Client: Which surface of the target does this binder cover?

Consultant: A mostly helical patch on a nucleotidyltransferase from Gammaproteobacteria, formed by its N-terminus and a stretch farther along the chain. Every structure and binding outcome here is computed, with no experiment behind it.

Client: The target sequence is: MPEQQLSVDVLRKALASLKKAVAKHKDEYVRDAAIRRFEYAYELTYQRLKYCLVQDEGIAQVRRLSRKDLIRLAAEKGLIENAAAWFDYHAARNEAYEHNDETAERIYLIAARFLPDANLLLAELERRNAKPG

The starting minibinder, 94 residues long, is: MSLEEAYEAFKEKLKELGMSEDEAEKLIDKLVSMGPEEAVKELRKDYPEFSKEEILVVIKYRFILMAALLGISIKPAKEYYKEEYPELYEELFQ

This is the structural model for those sequences.
């Protein structure tokens, strides 16, 4: 099996973990757990987008891309549907370390919206990895 | 190690083995597009002058770069190799 299957398996587990937190009755502890799980899952999705683009474009070109240009290219390549939504996910991930109640509430809502978009990406990655190793 | 650090280290190692920068970049792109056992076979085919030790060094740099590229910690990545490529694991990490 190629090494990317390990990272896809890790992402699948991370998204399942986020789904469990978002599905629970919300309180401060569940909210904070969802935020932490979102931070982790988002980082995994970003690394997966980068890897897919490296396969198409080569490391030299991809390593020079800004965050926003990487997300735009991923949308152009059909890995994600809406670059603007993913800009919001990236911004929310960066804000997660600033723990005040208003920010935490906003990030929780973004994490819940991220979940279906991340699951679409996971399905695409699993489709690409459905070859014998 | 960051993706930038891993990529530059790999390029510098390949240049020490005699490649131009362009050759090194092309080889890195090739090796990250295939699995580690295929990468060993490709190196043996394309670089018959490389010793077994030199091939394993290249595969070790490939491993570090792949972990950085995939966002996987080194320890879980080594455990994956131990399970999926046990002979290569022993040669690389003993």
């Amino acid at each position: 099996m190629p090494e990317q299957q390990l990272s896809v398996d890790v992402l699948r587990k991370a998204l399942a973990s986020l789904k469990k937190a978002v599905a629970k009755h919300k309180d401060e502890y569940v909210r904070d757990a969802a935020i932490r799980r979102f931070e982790y899952a988002y980082e995994l999705t970003y690394q997966r987008l980068k890897y897919c683009l490296v396969q198409d474009e080569g490391i030299a070109q991809v390593r020079r891309l800004s965050r926003k240009d990487l997300i735009r290219l991923a949308a152009e390549k059909g890995l994600i549907e809406n670059a603007a939504a993913w800009f919001d996910y990236h911004a929310a991930r960066n804000e997660a370390y600033e723990h005040n109640d208003e920010t935490a509430e906003r990030i929780y809502l973004i994490a819940a919206r991220f979940l279906p978009d991340a699951n679409l990406l996971l399905a695409e990655l699993e489709r690409r990895n459905a070859k014998p190793g | 190690m960051s993706l930038e650090e891993a990529y530059e280290a790999f390029k510098e190692k390949l240049k020490e083995l005699g490649m131009s920068e362009d050759e090194a970049e092309k080889l890195i792109d090739k090796l990250v597009s295939m699995g580690p056992e295929e990468a060993v076979k490709e190196l043996r085919k394309d670089y018959p002058e490389f010793s077994k030790e030199e091939i394993l060094v290249v595969i070790k740099y490939r491993f570090i770069l792949m972990a950085a590229l995939l966002g996987i910690s080194i320890k879980p990545a080594k455990e994956y190799y131990k399970e999926e490529y046990p002979e290569l694991y022993e040669e690389l990490f003993q």

All mutations are in the binder, and each step is compared with the current lead, initially this design. Is E4F/P36N neutral for binding?

Consultant: No, it is predicted to be very detrimental. Binder E4 forms a salt bridge with target R63, which phenylalanine cannot do, and binder P36 only grazes target E3. The variant has no reliable placement on the target, so the cause is uncertain.

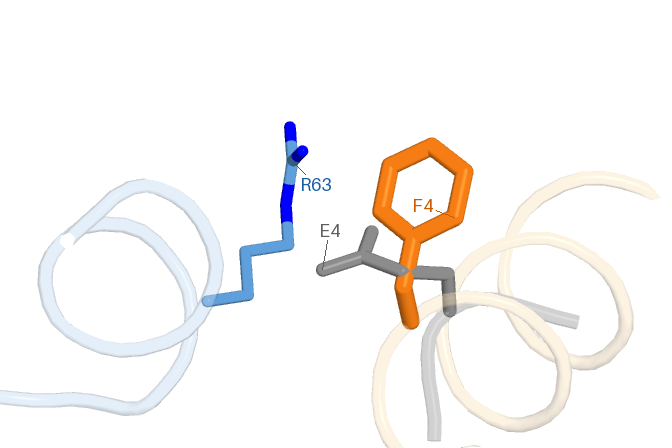
E4F beside target R63, with the old side chain gray, the new one orange and the target's residues blue. Here and below, any dashes link polar atoms that lie close in one sampled model; the text follows the consensus of the predictions, so the two can differ.

Client: Does E4K/L69F leave binding unchanged?

Consultant: No, predicted binding falls sharply, again without a dependable complex. Lysine reverses the charge facing target R63, and phenylalanine may crowd the spot where binder L69 rests against target K50, Y51 and V54.

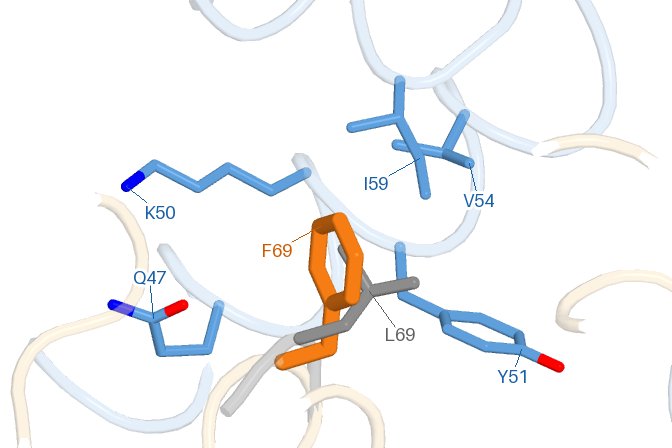
L69F among target Q47, K50, Y51, V54 and I59.

Client: Is E4K/A77L expected to keep, gain or lose binding?

Consultant: It is expected to gain, and becomes the current lead. In helix 5, binder A77 hardly reaches target L6, whereas the longer leucine lies against target E3. Binder K4 still touches target R63, but like charges replace the salt bridge. Added packing may outweigh that repulsion, though neither mutation appears alone.

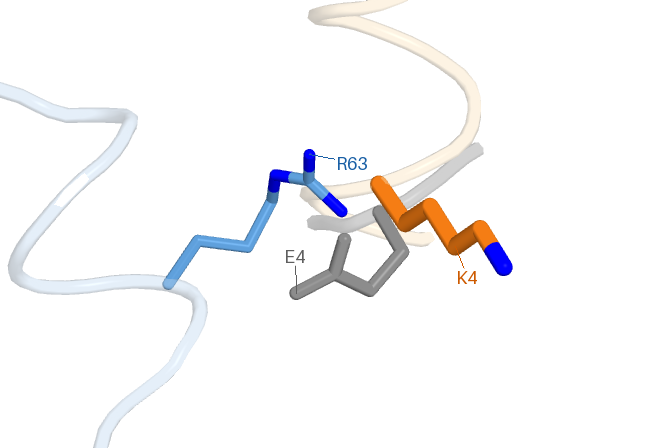
E4K beside target R63.

Client: Does L3E/I72L damage the interface?

Consultant: No, modelled binding benefits, making this the current lead. Binder L3 only skims target K50, while glutamate forms a salt bridge with it, a plausible source of the gain. At binder loop position 72, leucine covers target L6 and S7 as isoleucine does.

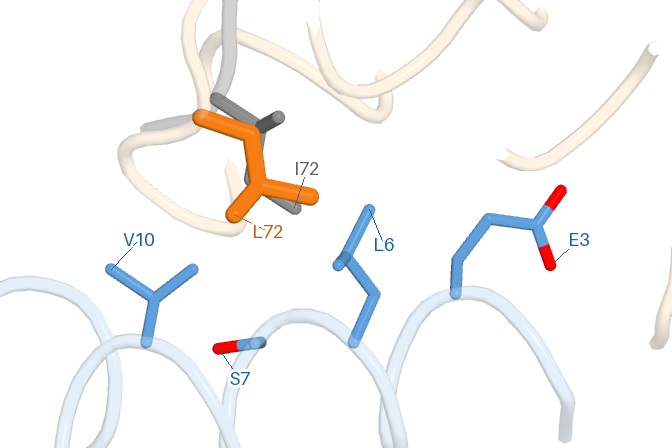
I72L near target E3, L6, S7 and V10.

Client: Is L72A/Y85F a neutral change?

Consultant: No, the prediction is strongly detrimental. Alanine gives up binder L72's steady contact with target L6 and S7, while either ring at binder position 85 meets target P2. That suggests the shortened loop side chain is the problem.

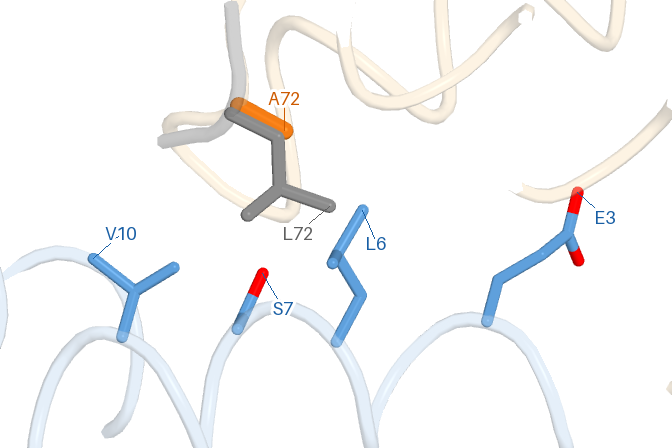
L72A near target E3, L6, S7 and V10.

Client: Does binding stay the same with D29T/S33T?

Consultant: No, computed binding goes far down. In helix 2, binder D29 touches target G58 and hydrogen-bonds to the backbone of target I59, while binder S33 makes only glancing contacts. Branched threonine may miss that bond, but the complex is too uncertain to tell.

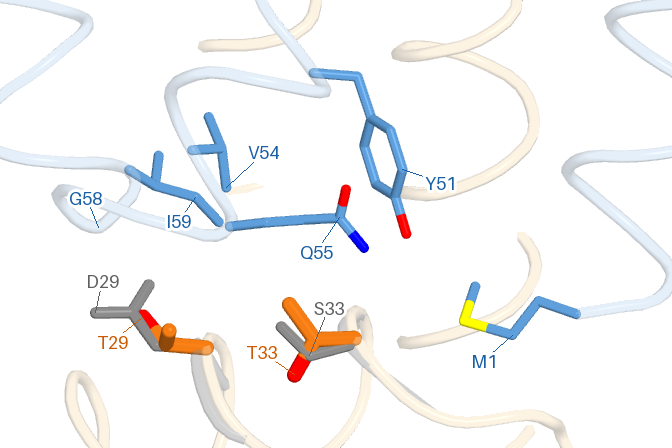
D29T/S33T laid onto the earlier design's pose, with target M1, Y51, V54, Q55, G58 and I59.

Client: Should S33N/L70F keep, gain or lose binding?

Consultant: It is predicted to gain, and takes over as the current lead. In helix 4, binder F70 keeps leucine's contacts with target E3, S7, R48 and Y51 and adds target M1 and Q4. Binder N33 stays peripheral, so the broad ring spanning both target segments is the likelier, though unproven, explanation.

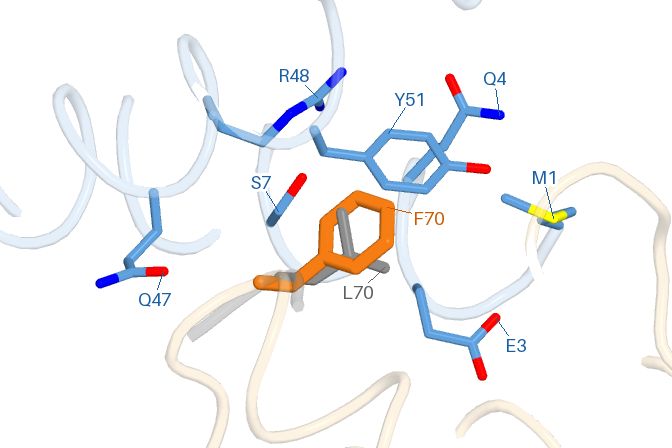
L70F among target M1, E3, Q4, S7, R48 and Y51.

Client: Does K4Q/L69T harm the interface?

Consultant: Yes, predicted binding suffers badly. Binder Q4 gains a hydrogen bond to target R63, but binder L69's packing against target I59 gives way to faint contacts. Threonine may be too small and polar for that hydrophobic neighbor.

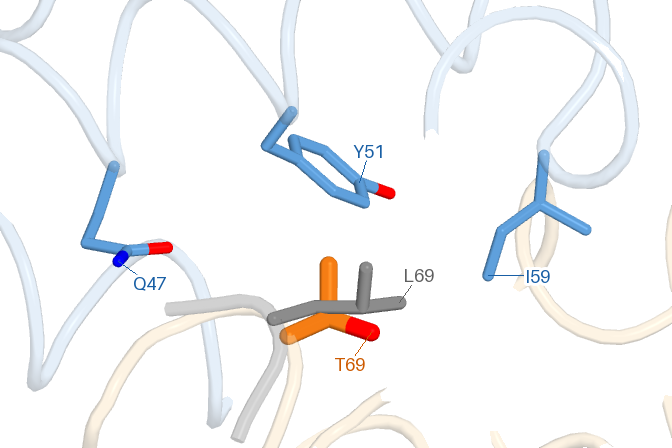
L69T near target Q47, Y51 and I59.

Client: Is E3T/L77V neutral as far as binding goes?

Consultant: No, it is modelled as highly detrimental. The salt bridge from binder E3 to target K50 becomes a hydrogen bond, and the shorter V77 keeps target E3 and L6 but loses target P2. Either loss could matter.

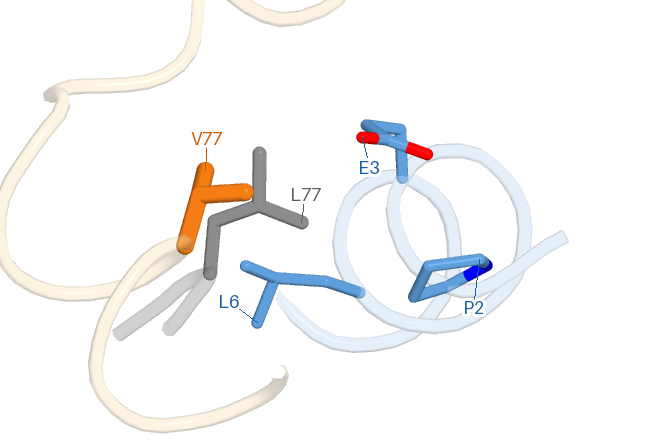
L77V beside target P2, E3 and L6.

Client: Does L65F/Y81H leave binding as it is?

Consultant: No, expected binding drops steeply. Binder position 65 meets target I59 either way. Binder H81 retains a hydrogen bond to target E3 but lacks tyrosine's packing against target P2 and E3, suggesting that the bond alone is insufficient.

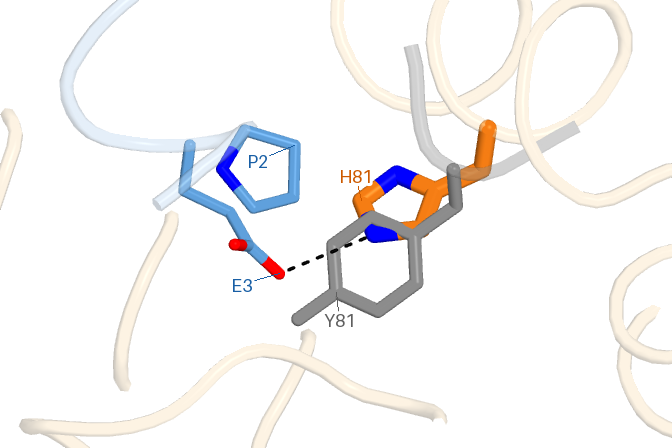
Y81H beside target P2 and E3.

Client: Would F70Y/L77A keep, gain or lose binding?

Consultant: It is predicted to lose a great deal. Binder Y70 adds hydrogen bonds, including to target Y51 and the backbone of target Q4, but loses target M1. Binder A77 abandons leucine's packing against target P2, E3 and L6. The new bonds apparently cannot replace the lost nonpolar contact.

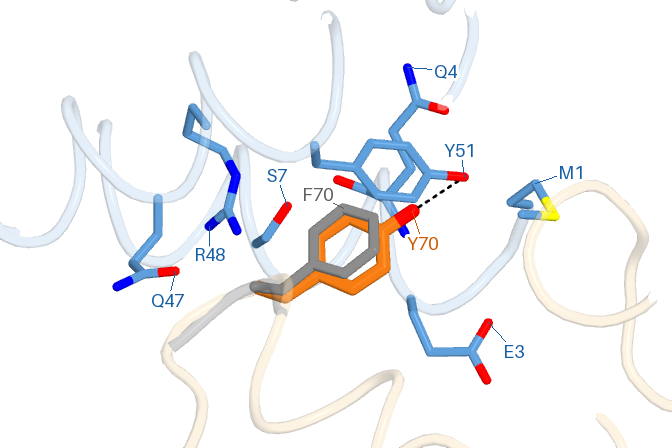
F70Y among target M1, E3, Q4, S7, R48 and Y51.

Client: Is the interface damaged by L72N/Y80H?

Consultant: Yes, computed binding suffers severely. Binder N72 bonds to the backbone of target E3 but loses target S7. Binder H80 loses tyrosine's contact with target L6 and its hydrogen bond to target D9. Both put more polar groups near an exposed target leucine, probably a poor match.

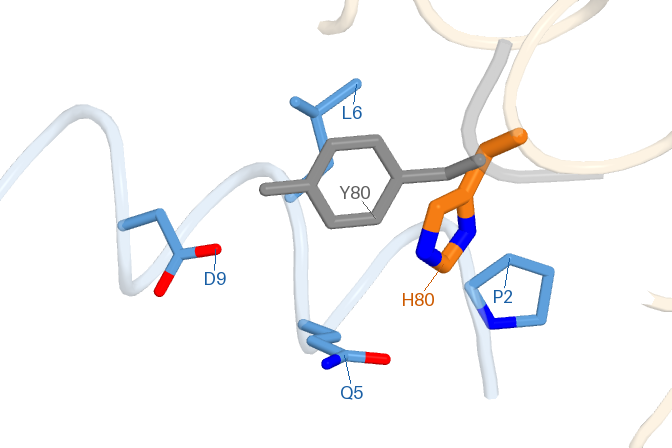
Y80H near target P2, Q5, L6 and D9.

Client: Is V32D/L77R a neutral step?

Consultant: No, it is predicted to be very detrimental, with no trustworthy arrangement of the pair. Binder V32 rests against target I59, and binder L77 against target P2, E3 and L6. Burying charges there is probably costly, even with an acid near the arginine.

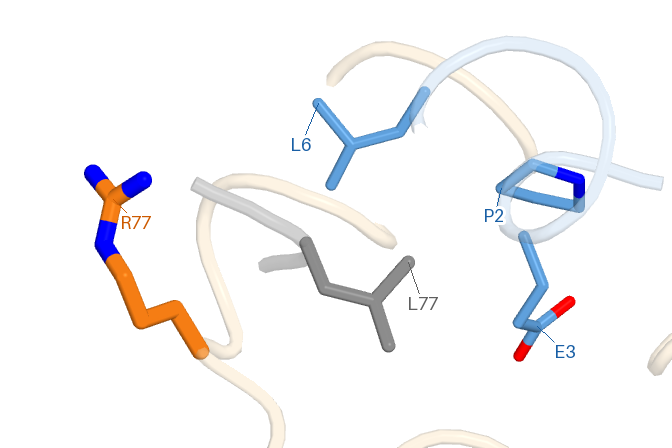
L77R laid onto the earlier design's pose, with target P2, E3 and L6.

Client: Is binding unchanged by Y7F/L77V?

Consultant: No, modelled binding goes down, though less than with E3T/L77V. Binder F7 keeps tyrosine's contacts with target I59 and R63, while V77 again misses target P2. That repetition casts suspicion on valine without isolating it.

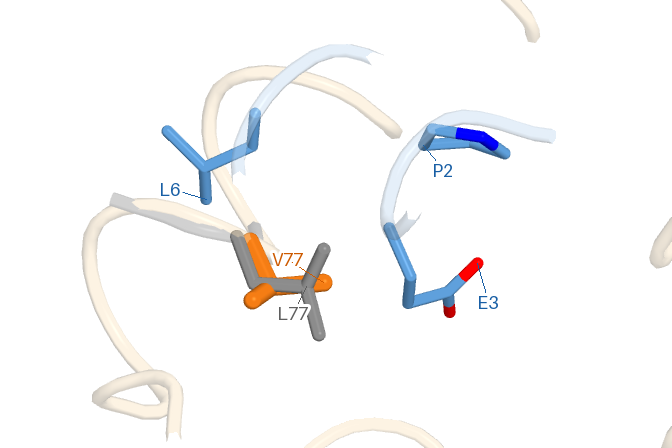
L77V with target P2, E3 and L6.

Client: Do you expect K4Y/L69H to keep, gain or lose binding?

Consultant: The prediction is a large loss. Binder K4 scarcely meets target R63, whereas binder L69 sits against target I59, where polar histidine may fit poorly. No credible complex emerges to confirm this.

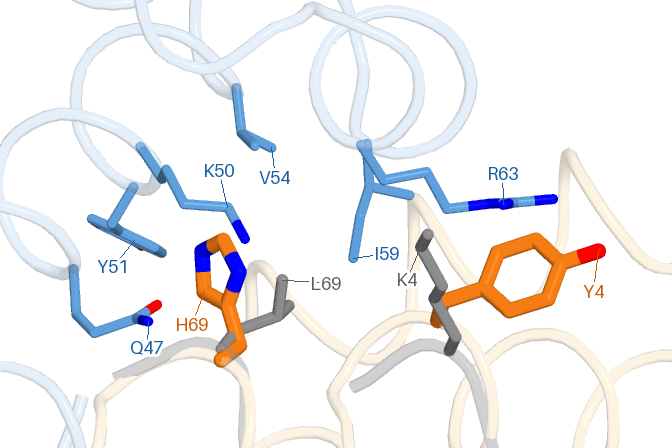
K4Y/L69H with target Q47, K50, Y51, V54, I59 and R63.

Client: Does E3D/R62G hurt the interface?

Consultant: Yes, predicted binding suffers greatly, and the binder's placement is unresolved. Aspartate may be too short to preserve the salt bridge to target K50. Binder R62 only brushes target M1 and E3, but glycine could destabilize helix 4.

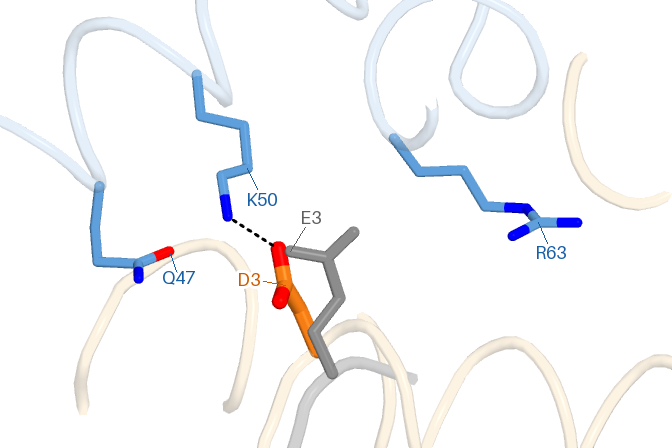
E3D near target Q47, K50 and R63.

Client: Which design is best overall?

Consultant: The current lead, carrying L3E/E4K/S33N/L70F/I72L/A77L. Its interface is confidently modelled, and its predicted binding is far better than the starting design's.

Its sequence is: MSEKEAYEAFKEKLKELGMSEDEAEKLIDKLVNMGPEEAVKELRKDYPEFSKEEILVVIKYRFILMAALFGLSIKPLKEYYKEEYPELYEELFQ

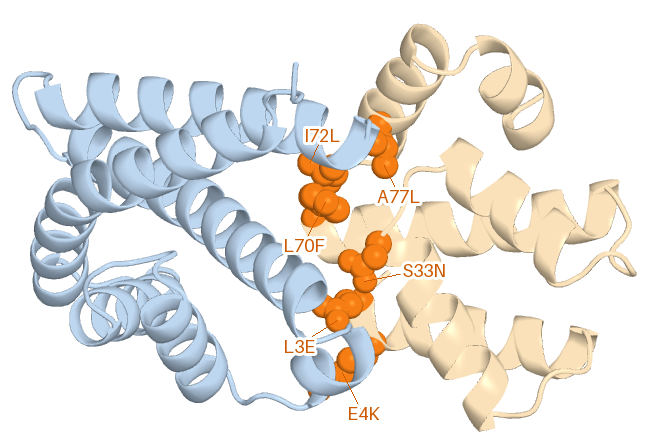
The final complex, with the target pale blue, the binder pale orange and side chains that differ from the start as orange spheres.

Client: What does this target want from a binder?

Consultant: The predictions favor substantial nonpolar side chains around the target's N-terminal helix. Binder F70 links that helix to target R48 and Y51, leucines at 72 and 77 cover target L6, and tyrosines at 80 and 81 combine packing against target P2 with hydrogen bonds to target D9 and E3, respectively.

Across the site, they favor surrounding target I59 with binder Y7, V32, L65 and L69, while binder D29 bonds to its backbone. Glutamates at binder positions 3 and 8 pair with target K50 and R63.

They disfavor variants that shrink the leucines at 69, 72 and 77 or make them polar, swap tyrosine 80 or 81 for histidine, put charge at 32, or shorten the glutamate at 3. Because the mutations come in pairs, each preference is an inference, but extra hydrogen bonds repeatedly fail to rescue designs that give up packing.